# Reshaping a minibinder for an archaeal YbaK-like protein

The target was an archaeal YbaK/aminoacyl-tRNA synthetase-associated domain-containing protein.

Target sequence: MGLEEVIESLGGEMINVGKPVKTVAQAVKATGVSPRQIIKSLVLISEKGPILAIVDGESKVSLEKIKQHFGEVRLATPEEVKEITGFEVGGVPPVGINIKTIVDPKVLENEFVIGGGGRIDKLCKLSPKKIVEYQKAEIIEIRE

Starting binder, 76 residues: QSEIEKFLREYREYGGGFYQFLDAEDQIELADNWLELGLKKGIITEEELEIYKKRFREYYEEKFKEIEEEDEEEEQ

Predicted structure:
Amino acid sequence: MGLEEVIESLGGEMINVGKPVKTVAQAVKATGVSPRQIIKSLVLISEKGPILAIVDGESKVSLEKIKQHFGEVRLATPEEVKEITGFEVGGVPPVGINIKTIVDPKVLENEFVIGGGGRIDKLCKLSPKKIVEYQKAEIIEIRE
Amino acid sequence: QSEIEKFLREYREYGGGFYQFLDAEDQIELADNWLELGLKKGIITEEELEIYKKRFREYYEEKFKEIEEEDEEEEQ
Repeated sequence: MGLEEVIESLGGEMINVGKPVKTVAQAVKATGVSPRQIIKSLVLISEKGPILAIVDGESKVSLEKIKQHFGEVRLATPEEVKEITGFEVGGVPPVGINIKTIVDPKVLENEFVIGGGGRIDKLCKLSPKKIVEYQKAEIIEIRE
Repeated sequence: QSEIEKFLREYREYGGGFYQFLDAEDQIELADNWLELGLKKGIITEEELEIYKKRFREYYEEKFKEIEEEDEEEEQ
């Protein structure tokens, strides 16, 4: 099942922006949502394997809090992201990647969120509850 | 030594490791974390750590300036 089909099956929507969306500000401009509704999807490498970490667009990720749960971690390189997920680092979606997934509880304060859509010029709109259910995510405070 | 130079090369060739929706400070902090790990593992020296921290910060600050300039041109 392709990414768009997964997103639609979760009651979500793929948004075709038609140009690169690199920053929270650009995503806000393209969609009209609040910055807190934008989510960052990070691929981290730990000694226990890769991790997909999801944090809201207003918050700064805390490597210290992540390290408390998983030991030493680092950001995956662009090549590693492509090998692990099948997506480019500029478009990593919050669903459709079969790796350990962690979500900051502030993300769940939103009725819906906007995340990567698998390509730099696409976004997805999803309920964060559906992200947690689909990814079998663990909810961990990982924001500063 | 060669591991950190390989990392820098890969970042530049693949678009600088530009994680969507991370601001400049987030990306700098993640790069600093990688460099601190390199120091801990003996891959780089304390002198090299400071040099590369400066280079990563300058790199991301320049990239975000470029994004701001592109946004301004589109608004015309």

Every structure and binding effect here is a model prediction, and experiments might tell a different story.

## Leu22Met/Ile67Val

We began at the binder's loop residue Leu22, which lay against target Lys40 and Leu42, and at Ile67, in its third helix, against target Lys22 and Thr23. On a quick pass, the substitutions seemed to hurt predicted binding. Methionine kept only Leu42, and valine merely grazed its neighbours. Looser packing may explain the loss, though neither substitution was isolated.

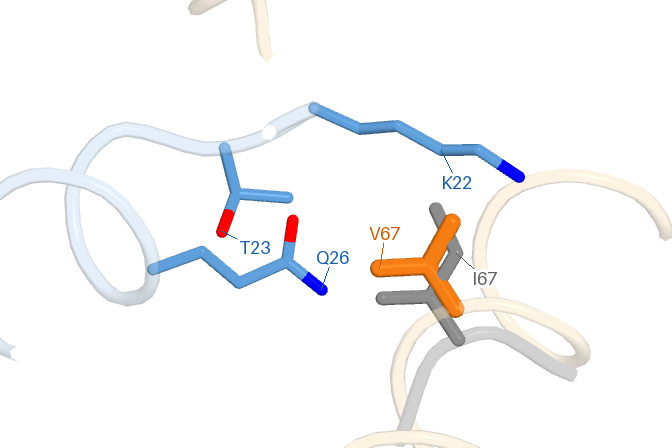
Ile67Val near target Lys22, Thr23 and Gln26, with the old side chain gray, the new one orange and target residues blue. Throughout, dashed lines are the polar contacts of just the one model drawn; the discussion ignores those that don't recur across predictions.

## Leu22Ala/Glu70Arg/Glu75Met

Back on the starting design, Leu22 changed alongside third-helix Glu70, which brushed target Lys22, and Glu75, which paired with target Lys29. Upon these substitutions, the modelled complex formed far less readily. No reliable pose emerged, but I suspect that trimming the leucine and removing acids beside lysines cost both packing and attraction.

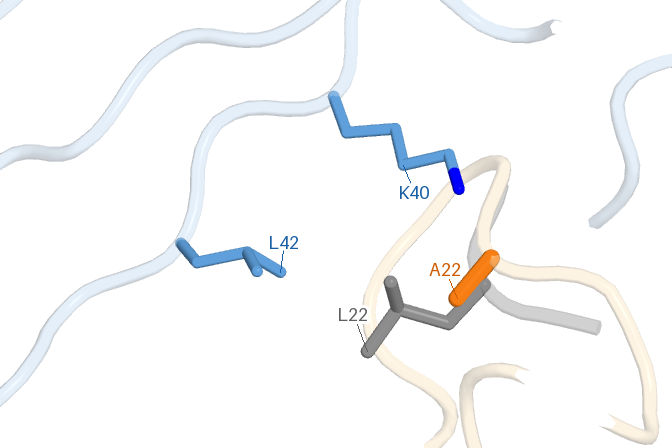
Leu22Ala with target Lys40 and Leu42.

## Gly16Thr/Asp26Glu

The binder's Gly16, in the first helix, had no steady partner, while Asp26, in the second, formed a salt bridge with target Lys40. The way I see it, this was a predicted gain for binding, and it became the parent for the next designs. Glutamate kept the bridge and reached target Lys60 and the backbone of Val61, whereas threonine just skimmed target Pro78. The longer acid looked the likelier contributor, although the two came together.

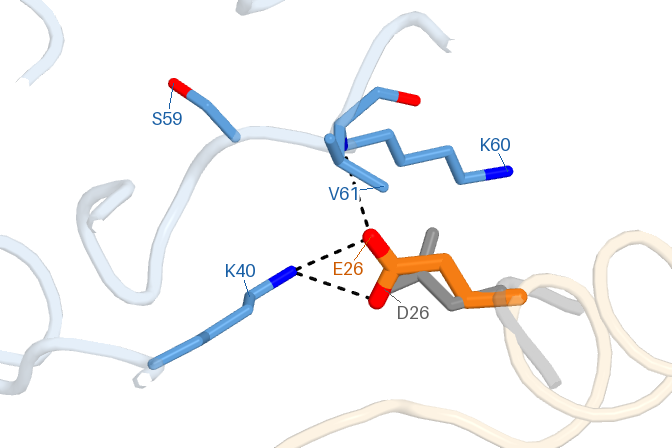
Asp26Glu with target Lys40, Ser59, Lys60 and Val61.

## Tyr19Trp/Ile67Ser/Asp71His

In the binder's loop, Tyr19 nestled against target Leu42, Leu75 and Val89 and hydrogen-bonded to the backbone of Val43 and Ala76. Ile67 met target Lys22 and Thr23, and Asp71 bonded to target Gln26. For this variant, predicted binding deteriorated sharply. Histidine held Gln26, but serine hardly made contact, and tryptophan lost both backbone bonds, perhaps for want of tyrosine's hydroxyl.

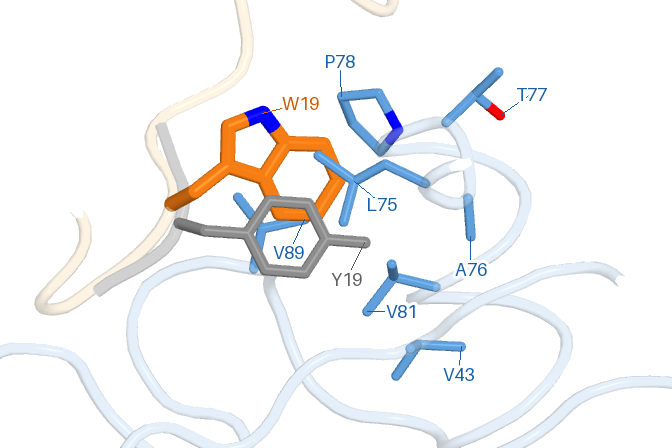
Tyr19Trp among target Val43, Leu75, Ala76, Pro78 and Val89.

## Glu10Gln/Gly17Asn/Asn33His

The parent's first-helix Glu10 rested on target Thr77, near the like-charged Glu79. Its Gly17 grazed target Pro78, and Asn33 met target Leu63 and the Val73 backbone. My read on the prediction was no real difference in affinity, so the parent stayed. Glutamine removed the like-charge pairing, asparagine settled on Pro78, and histidine added target Glu72 and Arg74. Why that brought nothing was unclear.

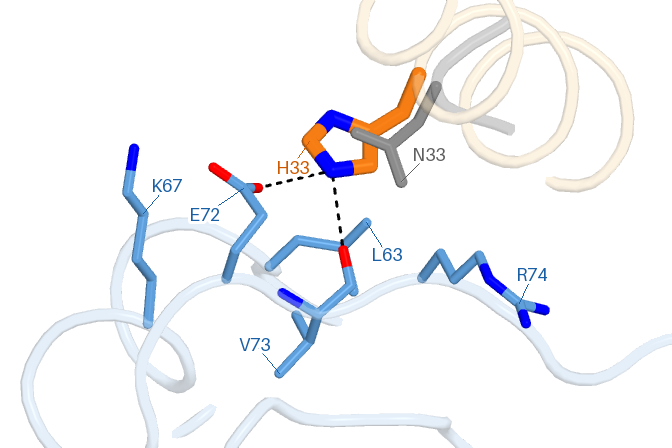
Asn33His with target Leu63, Glu72, Val73 and Arg74.

## Phe18Asn/Leu30Asn

The binder's loop residue Phe18 lightly touched target Lys22, Val89 and Gly90, and second-helix Leu30 sat on target Leu63 and Leu75. If both became asparagine, the model said, the binder would bind worse. Asn18 lost Lys22, Asn30 lost Leu63, and the binder's Glu26 and Asn33 gave up their bonds to the target backbone. A small polar residue at 30 probably suited that hydrophobic patch poorly.

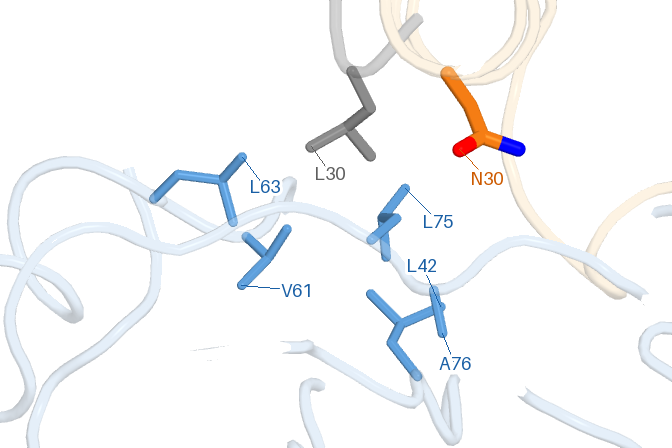
Leu30Asn with target Leu42, Val61, Leu63 and Leu75.

## Glu25Asp/Asp71Glu

Next came the binder's Glu25, at the fringe of target Lys60, and Asp71, bonded to target Gln26. At first glance, the swaps seemed binding-neutral in the model, and neither was kept. Both contacts survived, with Glu71 also leaning on Gln26, so acid length apparently mattered little here.

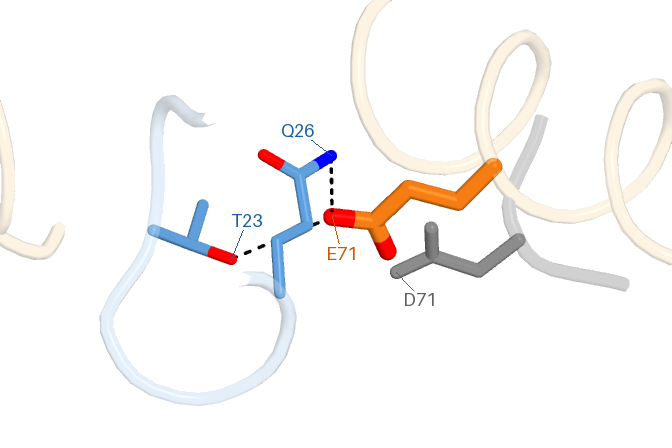
Asp71Glu with target Thr23 and Gln26.

## Glu10Asp/Phe64Ala

The binder's Glu10 lay on target Thr77 near Glu79, and third-helix Phe64 just reached target Thr23. Upon shortening both, the predicted complex formed as readily, leaving the parent in place. Aspartate kept Thr77 without crowding Glu79, and alanine had no steady partner. The phenyl ring had probably offered the interface little.

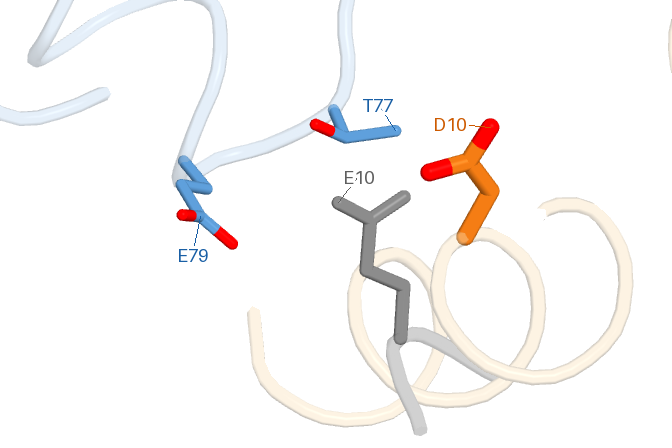
Glu10Asp with target Thr77 and Glu79.

## Gly17Arg/Leu30Val/Ile67Ser

In the parent, Gly17 skimmed target Pro78, Leu30 covered target Leu63 and Leu75, and Ile67 met target Lys22 and Thr23. As I see it, this set was a large predicted loss for binding. Arginine made only glancing contact, valine lost Leu63, and serine lost both partners. Thinner hydrophobic packing was a plausible cause.

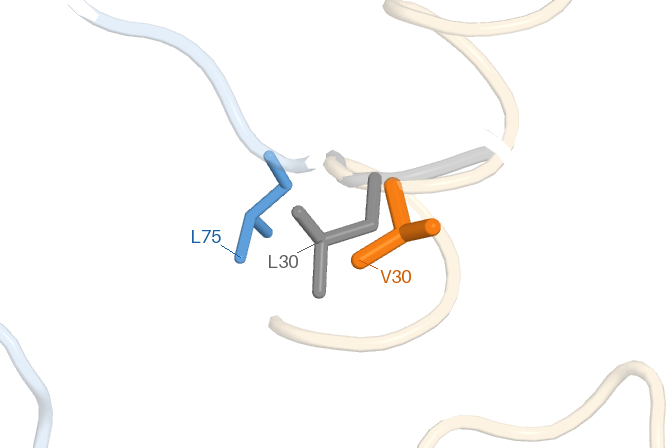
Leu30Val beside target Leu75, with the parent overlaid on the variant's pose.

## Phe21Trp/Leu30Phe/Asp71Asn

The binder's loop residue Phe21 sat among target Val21 through Val24, Ala27, Ile38 and Leu123. Leu30 lay on the target's leucine pair, and Asp71 bonded to target Gln26. For this variant, predicted binding persisted unchanged, and the parent stood. Tryptophan occupied much the same pocket, phenylalanine added target Leu44 and Val61, and asparagine held Gln26. However, the binder's Tyr19 lost target Leu75 and Ala76, so gains and losses may have cancelled.

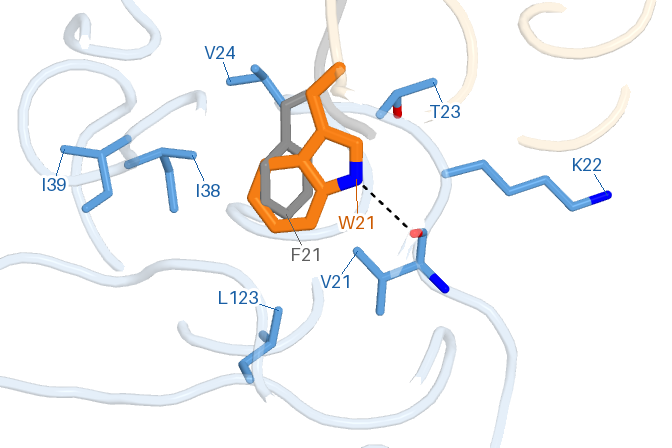
Phe21Trp among target Val21, Lys22, Thr23, Val24, Ile38 and Leu123.

## Tyr19Phe/Glu26Arg

The binder's Tyr19 bonded to the target backbone at Val43 and Ala76, while Glu26 engaged target Lys40, Lys60 and Val61. Here was my read: a steep drop in predicted affinity. The model found no trustworthy pose. Deleting the hydroxyl or putting a positive charge between lysines could each have been responsible.

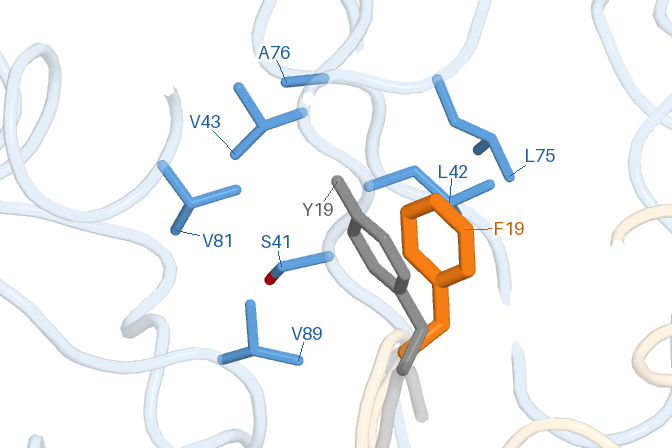
Tyr19Phe with target Leu42, Val43, Leu75, Ala76 and Val89.

## Leu30Val/Glu74Pro

We returned to the binder's Leu30, on target Leu63 and Leu75, together with third-helix Glu74, which paired with target Lys19. If these substitutions were made, the binder was expected to bind worse. Valine scarcely reached Leu75, proline lost the salt bridge, and the binder's Glu26 and Asn33 again lost their bonds to the target backbone. Bulk at position 30 seemed to help seat the second helix.

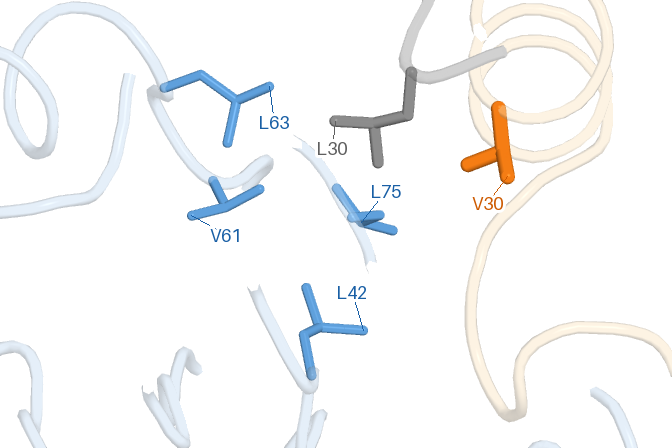
Leu30Val with target Leu42, Val61, Leu63 and Leu75.

## Leu22Ser/Ile67Arg

The parent's Leu22 rested on target Lys40 and Leu42, and its Ile67 on target Lys22 and Thr23. A quick look at the prediction suggested these substitutions hurt binding badly. With no dependable pose, I could only infer that serine was too small and polar, or that arginine was unwelcome beside a lysine.

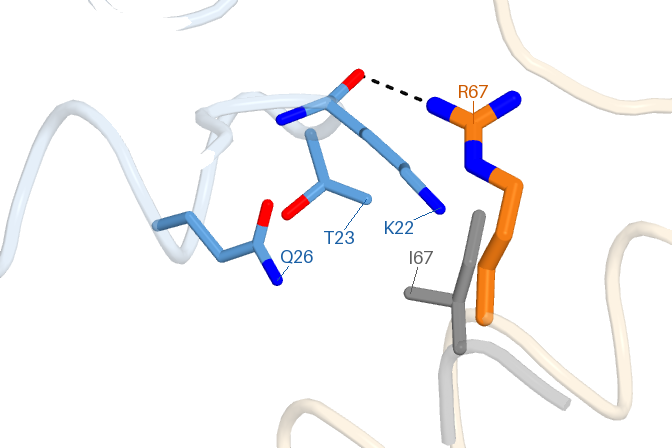
Ile67Arg with target Lys22, Thr23 and Gln26.

## Gly17Leu/Leu22Phe/Glu26Asp

The binder's Gly17 brushed target Pro78, Leu22 met target Lys40 and Leu42, and Glu26 bridged to that same lysine. Upon substitution, the computed complex formed much less readily. The binder adopted a different pose, with Leu17 on target Lys22, Phe22 extending to target Val61 and Leu63, and Asp26 near the target's acidic Glu144, its salt bridge gone. Aspartate had made that bridge in the starting design, so I suspect the bulkier loop.

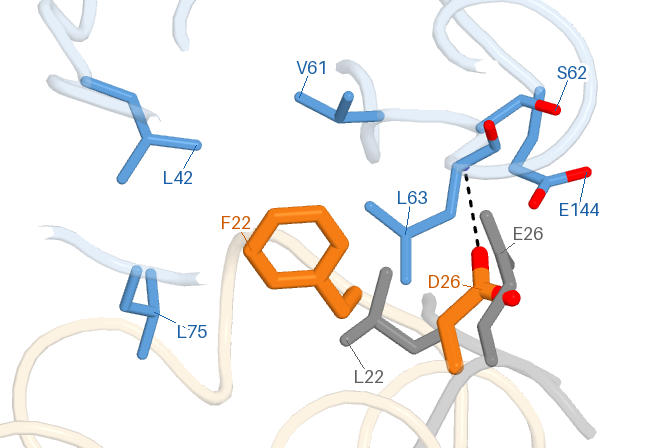
Glu26Asp and Leu22Phe with target Leu42, Val61, Leu63 and Glu144, the parent overlaid on the variant's pose.

## Glu10Gln/Trp34Phe/Ile67Val

The parent's Glu10 sat on target Thr77 near Glu79, its second-helix Trp34 on target Arg74 and Thr77, and its Ile67 on target Lys22 and Thr23. To my eye, this was a large predicted gain for binding, and it became the parent. Glutamine shed the like-charge pairing and bonded to target Glu80, while Phe34 and Val67 made only light contact. The binder's Tyr14 gained a hydrogen bond to target Arg74, perhaps given room by the smaller ring. Glu10Gln and Ile67Val had each appeared earlier without a gain, so the credit stayed with the combination.

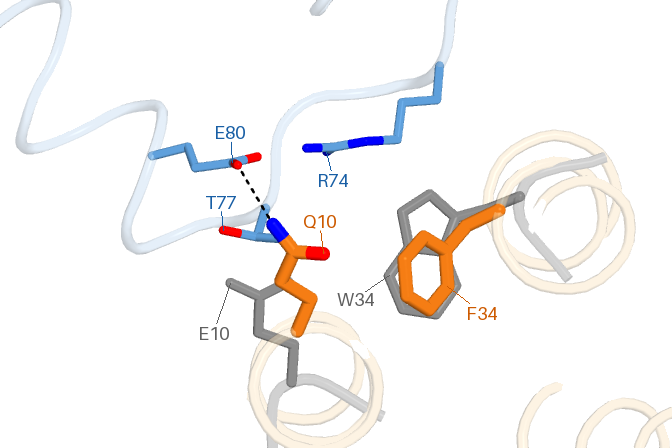
Glu10Gln and Trp34Phe with target Arg74, Thr77 and Glu80, the parent overlaid on the variant's pose.

## Glu13Ala/Tyr14Leu/Gly17Asn

In this parent's first helix, Glu13 bonded to target Thr77, and Tyr14 to target Arg74 and the Leu75 backbone. Gly17 grazed target Pro78 and Val89. For this variant, predicted binding deteriorated. Alanine and asparagine lay on Pro78, and leucine still met Leu75 and Thr77, but those hydrogen bonds vanished, as did the one from the binder's Gln10. Packing alone apparently could not replace them.

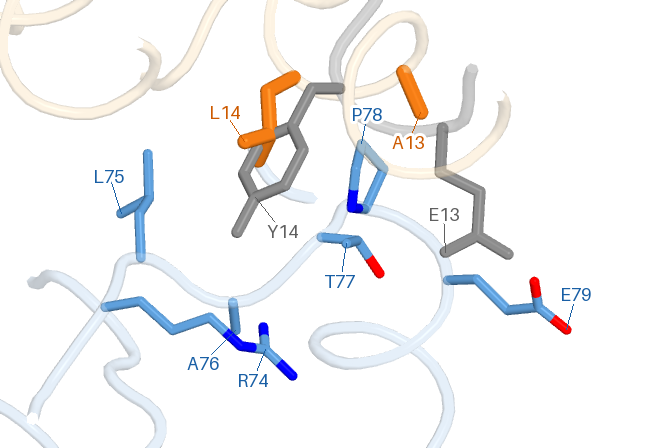
Tyr14Leu and Glu13Ala with target Arg74, Leu75, Thr77, Pro78 and Glu79.

## What this target wants from a binder

The best design carried Glu10Gln/Gly16Thr/Asp26Glu/Trp34Phe/Ile67Val, with a confidently modelled interface and predicted binding far better than at the start.

Final binder: QSEIEKFLRQYREYGTGFYQFLDAEEQIELADNFLELGLKKGIITEEELEIYKKRFREYYEEKFKEVEEEDEEEEQ

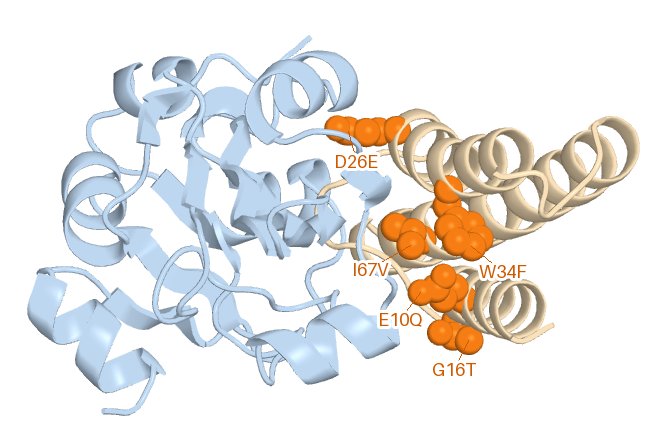
The whole final complex, with the target pale blue, the binder pale orange and side chains differing from the start as orange spheres.

Most substitutions came in groups, so the lessons remain inferences. In the binder's loop, the predictions favored tyrosine at 19 for packing and backbone hydrogen bonding, an aromatic ring at 21 for the pocket around target Ile38, and leucine at 22 against target Lys40 and Leu42. In the second helix, they favored glutamate at 26 beside target Lys40 and Lys60, and a large hydrophobic residue at 30 over target Leu63 and Leu75.

Along target Arg74 to Glu80, they favored hydrogen-bonding side chains, namely the binder's Gln10, Glu13 and Tyr14, combined with phenylalanine at 34. The third helix fared best with valine or isoleucine at 67 and acids at 74 and 75 facing target lysines, while position 71 was forgiving.

The predictions argued against replacing the binder's Tyr19 or Leu22, shrinking Leu30, putting serine at 67, or bringing arginine up against the target's lysines.